The binder covers a mixed surface on a bacterial nucleotidyltransferase family protein: a helix with exposed hydrophobic side chains, and neighboring strands and loops rich in aspartate and arginine. All structures and binding effects here are computed, and none is measured in a laboratory.

Target sequence: MPPRQLEIPRHELEAFCRRWGIARLALFGSVLRDDFRADSDVDVLVEFLPDVHVTLFDMAEMQEELGCLFGRPVDLRTPGDLSRYFRQSVMEQAQVQYVA

Starting design, a helical minibinder of 74 residues: MSRRRRAFRRALRYLRRQARRRFPDSEAQERNLRALEELSEEELRRPQEEAQAGGEGLSRAFFARLEEAWRARQ

The predicted pose of the binder on its target:
């Protein structure tokens, strides 16, 4: 399930997702491809449970925490932050790492 | 450093990254980066609170509100 190029601490990721009310967390971008480098950011897509309200302060905190978990900088986005021209393709190709 | 100050600094780093992504190599990028640097935490509270996740995304909603706050200050 996880890409070969990234070691994911499963228990810590699950605890993180439960704390933040995340319904779905997935990886996309270069981490799924051969052009992923040692200094590449990890692109992460999150969706939240229906009654969870997220601010930009929350997003920034989540991004930092995920970076610590993955040992690499994370670029955290929601579906609404993706270009609408590419959103469907990105969501279809993303590799799901957590589902609530 | 206080919890609130730490959260504010994290938000600014995140927002600067989003500004560069949204406004690559343009005067709009410089303007929004300057607004993020010069507006106080209090002046940024309203744009942050009014940005709601909808069809347009949190980042887009925030920068629309940021530009309004910057204009009002001028």
């Amino acid at each position: 399930m996880p890409p070969r190029q990234l070691e994911i601490p499963r228990h810590e990721l699950e605890a993180f997702c439960r704390r933040w009310g995340i319904a779905r967390l997935a990886l996309f971008g270069s981490v799924l491809r051969d052009d992923f480098r040692a200094d590449s950011d990890v692109d992460v897509l999150v969706e939240f449970l229906p009654d969870v309200h997220v601010t930009l302060f929350d997003m920034a905190e989540m991004q930092e925490e995920l970076g610590c978990l993955f040992g690499r900088p994370v670029d955290l986005r929601t579906p609404g932050d993706l270009s609408r021209y590419f959103r469907q393709s990105v969501m279809e190709q993303a590799q799901v790492q957590y589902v609530a | 450093m206080s919890r609130r100050r730490r959260a504010f600094r994290r938000a600014l780093r995140y927002l600067r990254r989003q500004a560069r992504r949204r406004f690559p190599d343009s005067e709009a990028q410089e303007r929004n980066l300057r607004a993020l640097e010069e507006l106080s935490e209090e002046e940024l509270r309203r744009p942050q609170e009014e940005a709601q996740a909808g069809g347009e995304g949190l980042s887009r909603a925030f920068f629309a509100r940021l530009e309004e706050a910057w204009r009002a200050r001028q």

The binder's first helix lies across the target's Phe57, Ala60 and Gln63 and reaches Asp75. Its third helix also meets target Phe57, while its fourth meets target Leu56 and Asp81. Each mutant is compared with the working design, the best one so far.

## Mutant 1: p.Gln48Val and p.Ala72Arg

What happens to binding with p.Gln48Val and p.Ala72Arg together? Prediction: It likely goes up.

In the binder's third helix, Gln48 hydrogen-bonds to target Thr55 and touches Phe57. Valine keeps only the Phe57 contact, a natural pairing of nonpolar groups. Position 72, in the fourth helix, makes no steady contact either way. Elsewhere, binder Gln18 gains a hydrogen bond to the target's Leu76 backbone, and binder Arg21 a salt bridge to Asp43. Neither change can be credited alone, and both enter the working design.

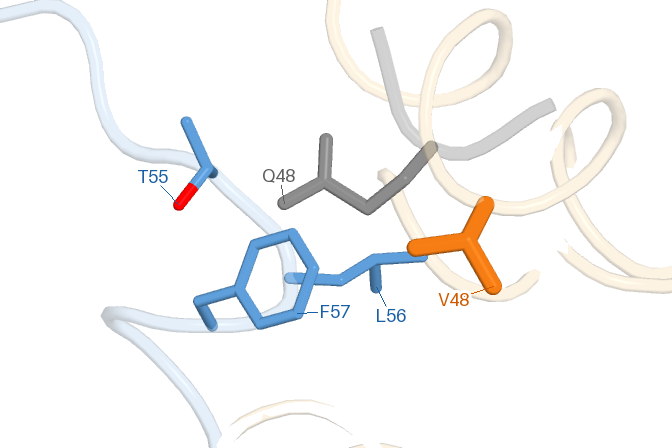
Position 48 in p.Gln48Val beside target Thr55, Leu56 and Phe57, with the old side chain gray, the new one orange and the target's residues blue. These views use one predicted model apiece and draw its polar contacts as dashes; only those that persist from model to model count as bonds in the text.

## Mutant 2: p.Tyr14Arg

Weaker or stronger: the binder with p.Tyr14Arg? Prediction: Much weaker.

Tyr14, in the binder's first helix, rests against target Leu56, Met59, Ala60 and Gln63 and hydrogen-bonds to the Leu76 backbone. With arginine, the binder cannot be placed reliably on the target. A flexible, charged chain is probably a poor substitute for a ring that fills a largely nonpolar site. Tyr14 stays.

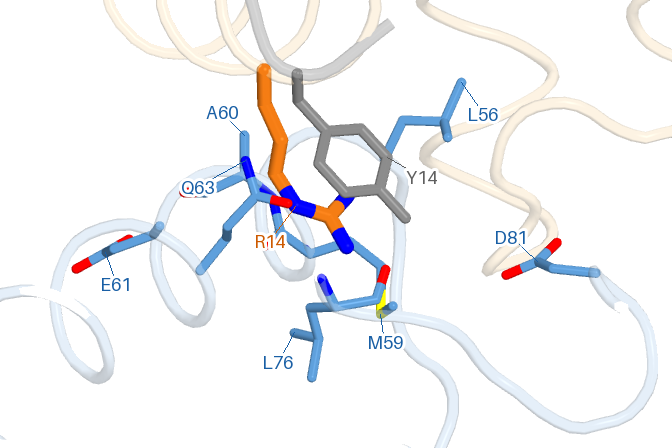
The p.Tyr14Arg mutant laid onto the earlier design's pose, near target Leu56, Met59, Ala60, Gln63 and Leu76.

## Mutant 3: p.Arg60Leu

Is binding lost with p.Arg60Leu? Prediction: Yes, it declines sharply.

Arg60, in the binder's fourth helix, hydrogen-bonds to the backbone of target Leu82, despite the nearby positive charges of Arg84 and Arg87. Leucine only grazes target Gly80 and Asp81. In this setting, losing the hold on that loop may outweigh any relief from repulsion. Arg60 is retained.

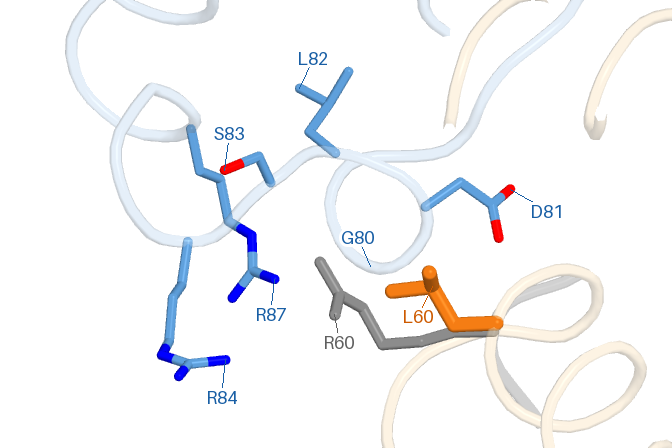
Position 60 in p.Arg60Leu beside target Gly80 through Arg84, and Arg87.

## Mutant 4: p.Leu58Val

Assume p.Leu58Val is introduced. Does binding drop? Prediction: No, it stays about level.

Leu58, in the binder's fourth helix, touches target Val54, Thr55 and Leu56, and its backbone hydrogen-bonds to Asp81. The shorter valine keeps the Leu56 contact and the hydrogen bond, suggesting that these matter more than the extra reach. The working design keeps leucine.

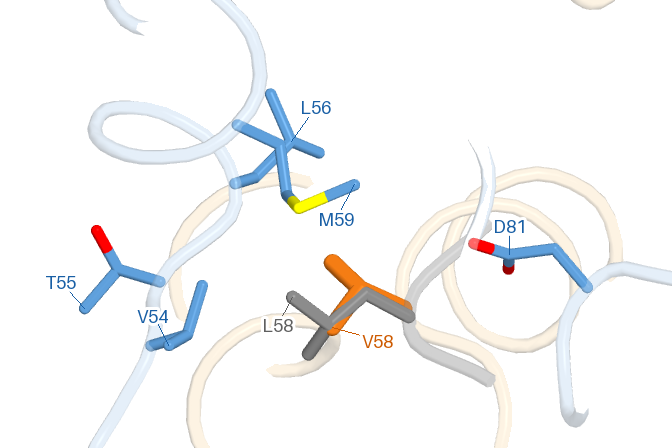
Position 58 in p.Leu58Val with target Val54, Thr55, Leu56, Met59 and Asp81.

## Mutant 5: p.Ser59Val

Does the p.Ser59Val mutant bind more strongly? Prediction: Yes, it appears to.

Ser59, in the binder's fourth helix, hydrogen-bonds to target Asp81 through both backbone and side chain. Valine preserves the backbone bond and replaces the other with close packing against Asp81. A compact nonpolar group may fit this space better than a hydroxyl, even beside an acid. Val59 joins the working design.

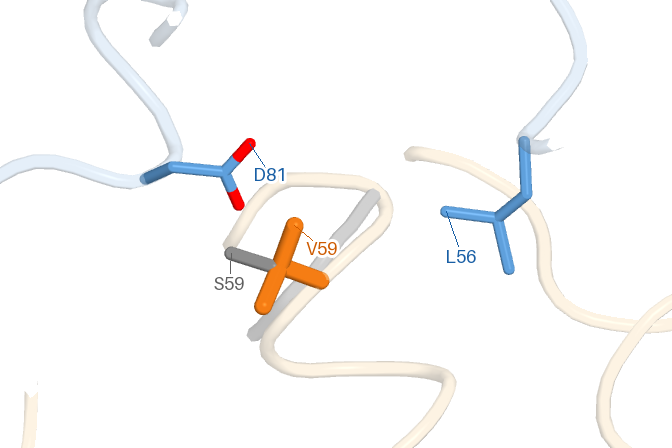
Position 59 in p.Ser59Val next to target Leu56 and Asp81.

## Mutant 6: p.Leu58Pro

How does p.Leu58Pro look for binding? Prediction: Poor; binding deteriorates.

Proline at binder position 58 still touches target Leu56, but loses Val54, Thr55 and the backbone hydrogen bond to Asp81. Valine gives up the same packing without penalty, so the likelier cause is the missing bond: proline has no backbone NH to donate. Leu58 stays.

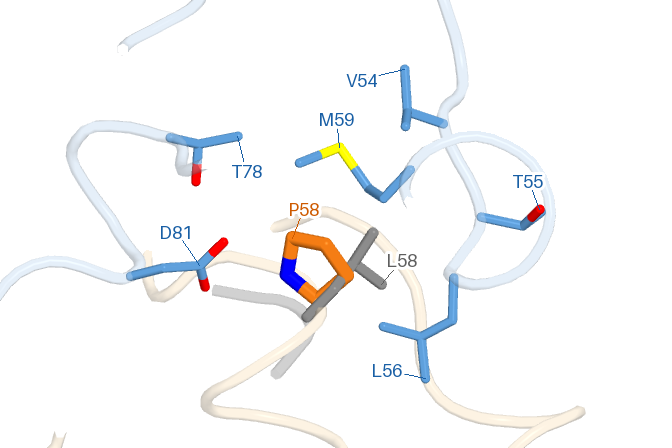
Position 58 in p.Leu58Pro among target Val54, Thr55, Leu56, Met59, Thr78 and Asp81.

## Mutant 7: p.Val48Ala

What happens to binding in the p.Val48Ala mutant? Prediction: It likely goes down.

Both residues touch target Phe57 from the binder's third helix. Alanine's single methyl group presumably covers less of the ring than valine's branched side chain. Val48 remains.

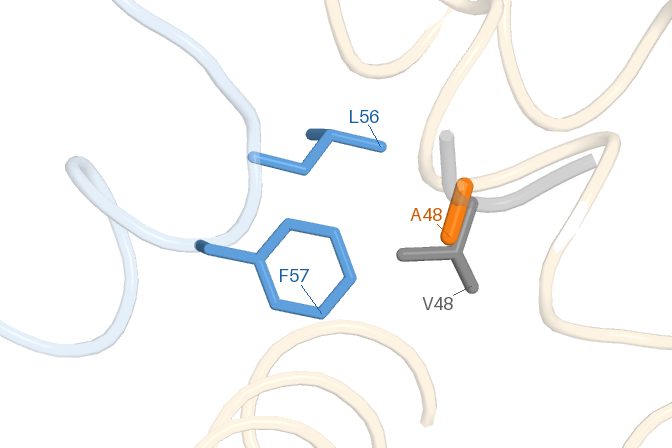
Position 48 in p.Val48Ala facing target Leu56 and Phe57.

## Mutant 8: p.Asn32Ala

Weaker or stronger: the binder with p.Asn32Ala? Prediction: Neither.

Position 32, in the binder's second helix, has no lasting target contact with either residue. Elsewhere, binder Val48 picks up target Leu56 while binder Arg10 loses target Glu61, with no evident net effect. The change is not carried forward.

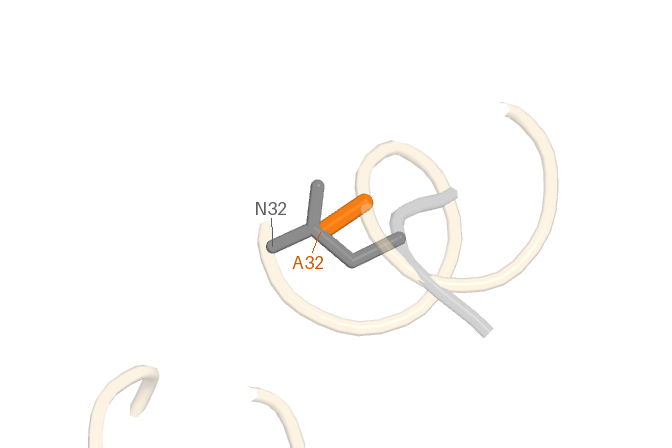
Position 32 in p.Asn32Ala, with no target residue close enough to draw.

## Mutant 9: p.Arg17Ala

Is binding lost with p.Arg17Ala? Prediction: No, it's preserved.

Arg17, in the binder's first helix, forms a salt bridge with target Asp41, and alanine makes no steady contact in its place. Surface charge pairs compete with water, which may explain why this one contributes little. With nothing gained, Arg17 stays.

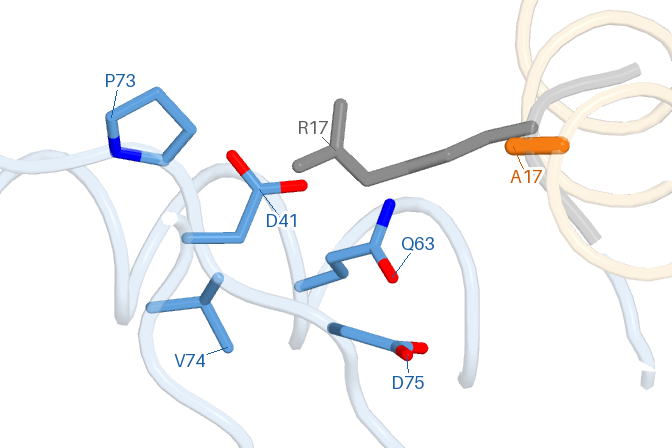
Position 17 in p.Arg17Ala near target Asp41, Gln63, Pro73, Val74 and Asp75.

## Mutant 10: p.Glu56Tyr

Assume p.Glu56Tyr is introduced. Does binding drop? Prediction: No, it holds roughly steady.

Binder position 56 lies in the loop before the fourth helix. Glutamate and tyrosine both merely brush target Gly80 and Asp81, so the ring seems to find little to grip. The working design keeps Glu56.

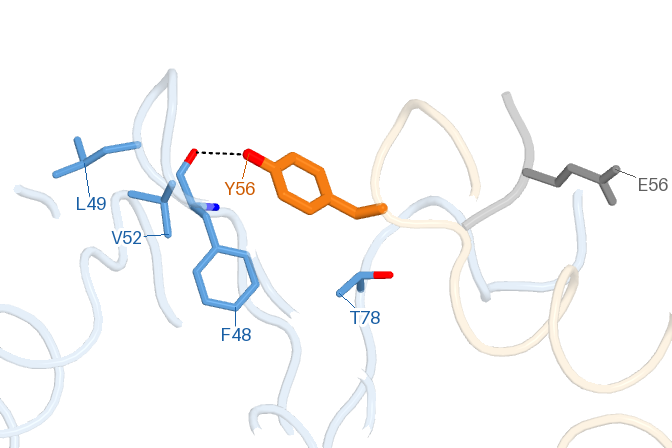
The p.Glu56Tyr change, with the old binder laid onto the new pose and target Phe48, Leu49, Val52 and Thr78 drawn.

## Mutant 11: p.Arg22Met

Does the p.Arg22Met mutant bind more strongly? Prediction: Yes, binding appears stronger.

Arg22, in the binder's first helix, hydrogen-bonds to the backbone of target Asp81. Methionine packs against that residue instead. An uncharged chain may be easier to bury here, and it removes a positive charge from the neighborhood of target Arg77. Met22 enters the working design.

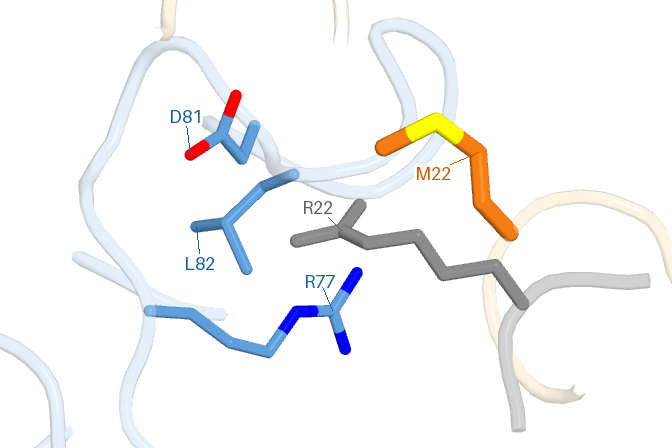
Position 22 in p.Arg22Met beside target Arg77, Asp81 and Leu82.

## Mutant 12: p.Leu58Pro with Met22 in place

How does p.Leu58Pro look on the updated working design? Prediction: Poor; binding weakens.

Once more, the binder's proline retains target Leu56 but gives up Val54, Thr55 and the hydrogen bond to Asp81. The repeat supports the inference that this position needs a free backbone NH. Leucine is kept.

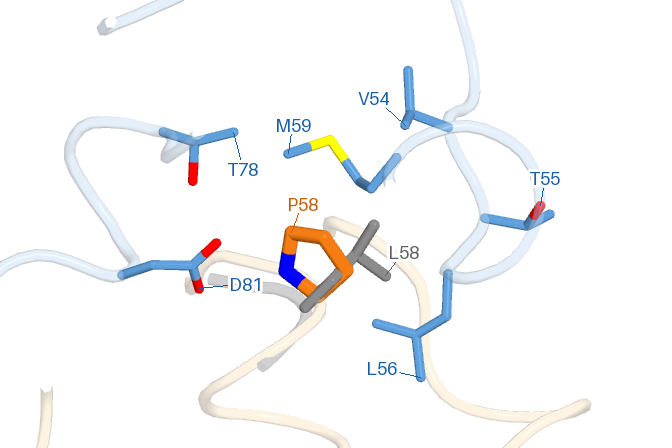
The p.Leu58Pro change with target Val54, Thr55, Leu56, Met59, Thr78 and Asp81.

## Mutant 13: p.Arg60Leu with Met22 and Val59 in place

What happens to binding with p.Arg60Leu now? Prediction: It likely stays put.

Here binder Arg60 hydrogen-bonds to the target's Gly80 and Leu82 backbones, packs against Asp81, and bonds to Asp81 through its own backbone. Leucine keeps only that last bond, which it lacks in mutant 3. This may explain the different outcomes, with the cost of losing arginine depending on its surroundings. Arg60 stays.

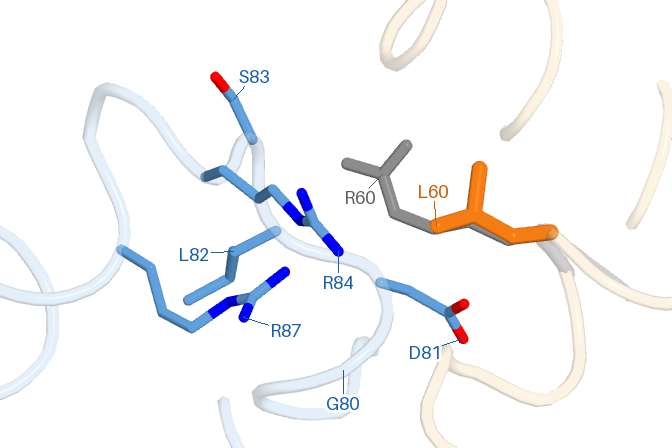
The p.Arg60Leu change alongside target Gly80 through Arg84, and Arg87.

## Mutant 14: p.Leu44Phe

Weaker or stronger: the binder with p.Leu44Phe? Prediction: Weaker.

Leu44, in the binder's third helix, has no steady target contact, whereas phenylalanine reaches target Leu56 and Phe57. These apparently well-matched contacts do not explain the decline, though the ring could crowd the binder's own packing. Leu44 is retained.

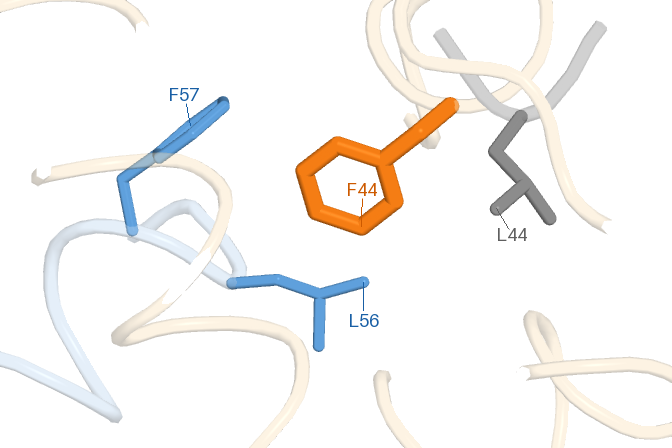
Position 44 in p.Leu44Phe near target Leu56 and Phe57.

## Mutant 15: p.Val59Tyr

Is binding lost with p.Val59Tyr? Prediction: Yes, it falls steeply.

Tyrosine at binder position 59 touches target Leu56 and Asp81 but loses valine's backbone hydrogen bond to Asp81. Binder Val48, Ala51 and Leu58 lose contacts, while binder Leu44 and Arg45 move onto target Phe57. The ring is probably too large for a space that accepts serine and valine, and shifts the interface. Val59 remains.

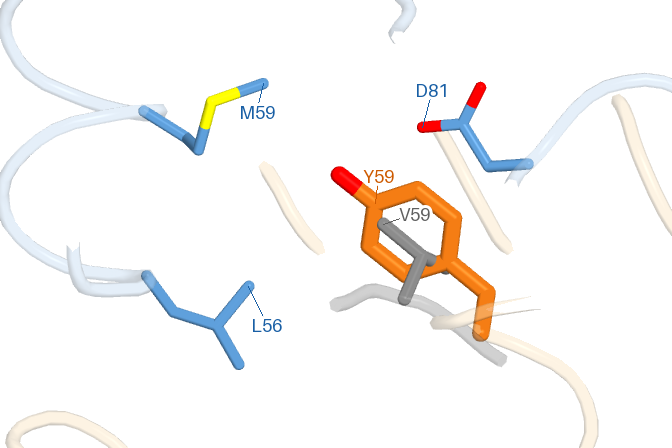
Position 59 in p.Val59Tyr with target Leu56, Met59 and Asp81.

## Mutant 16: p.Phe62Asn

Assume p.Phe62Asn is introduced. Does binding drop? Prediction: Yes, by a large margin.

Phe62, in the binder's fourth helix, leans on target Leu56. Asparagine still touches it, but a small polar amide probably shields a leucine poorly and may also loosen the binder's core. Phe62 stays.

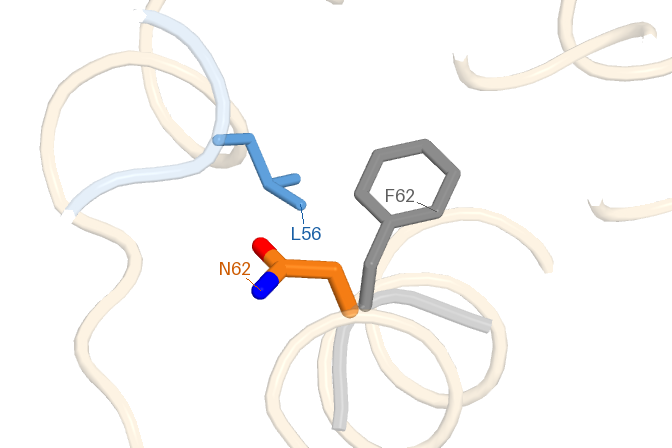
Position 62 in p.Phe62Asn against target Leu56.

## Mutant 17: p.Arg10Glu

Does the p.Arg10Glu mutant bind more strongly? Prediction: No, it appears to bind more weakly.

Arg10, in the binder's first helix, lies against target Ala60 and forms a salt bridge with Glu64. Glutamate only skims Ala60, and binder Arg13 loses its own bridge to Glu64. The acidic side of this target helix likely repels the new negative charge. Arg10 is kept.

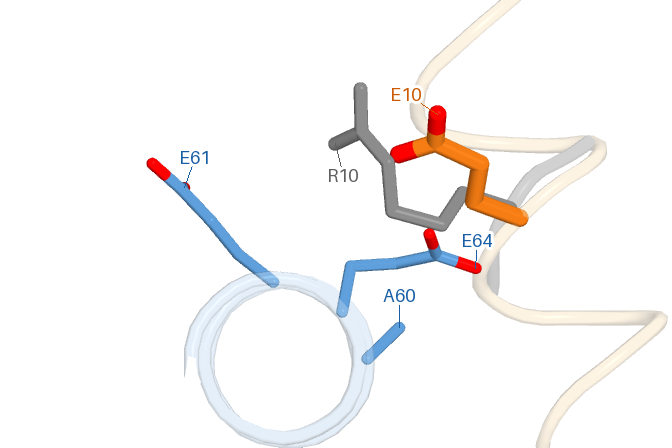
Position 10 in p.Arg10Glu opposite target Ala60, Glu61 and Glu64.

## Mutant 18: p.Pro47Leu

How does p.Pro47Leu look for binding? Prediction: Promising; binding improves.

Neither residue makes steady target contact from the binder's third helix. Elsewhere, binder Leu44 gains target Phe57 and binder Arg10 gains Glu61, while binder Phe8, Leu15 and Ala51 lose contacts with target Phe57 or Leu56. The effect seems indirect: removing proline may let the helix settle differently. Leu47 is carried forward.

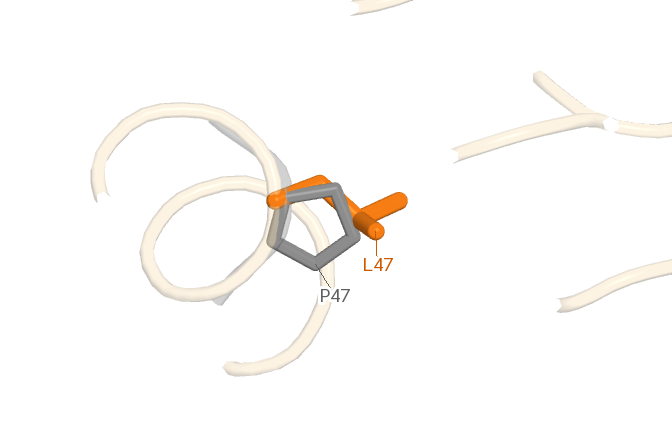
Position 47 in p.Pro47Leu, with no target residue near enough to be shown.

## What the target wants

The best design overall combines p.Arg22Met, p.Pro47Leu, p.Gln48Val, p.Ser59Val and p.Ala72Arg. It is predicted to bind far better than the start, with a confidently modelled interface.

Final design: MSRRRRAFRRALRYLRRQARRMFPDSEAQERNLRALEELSEEELRRLVEEAQAGGEGLVRAFFARLEEAWRRRQ

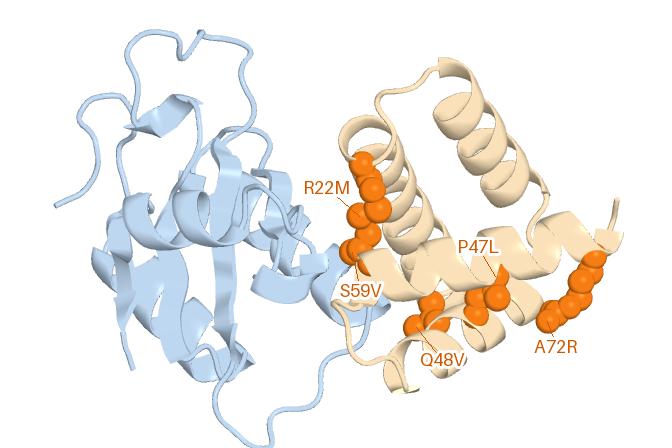
The whole final complex, with the target pale blue, the binder pale orange and the side chains that differ from the start shown as orange spheres.

The predictions favor nonpolar cover for the target's Leu56, Phe57, Met59 and Ala60. On the binder, that means tyrosine at 14, phenylalanine at 62, valine over alanine at 48, and leucine or valine at 58.

At target Asp81, they favor backbone hydrogen bonds from binder positions 58 to 60, with a compact valine at 59. Methionine is preferred to arginine at 22, and arginine is the safer choice at 60, although its value depends on context. Binder position 10 suits a positive charge facing target Glu64, and position 47, away from the target, does better with leucine than proline. Positions 17, 32 and 56 tolerate the substitutions tried.

The predictions argue against arginine at binder position 14, asparagine at 62, glutamate at 10, proline at 58, and bulky rings at 44 or 59, even where those rings add contacts.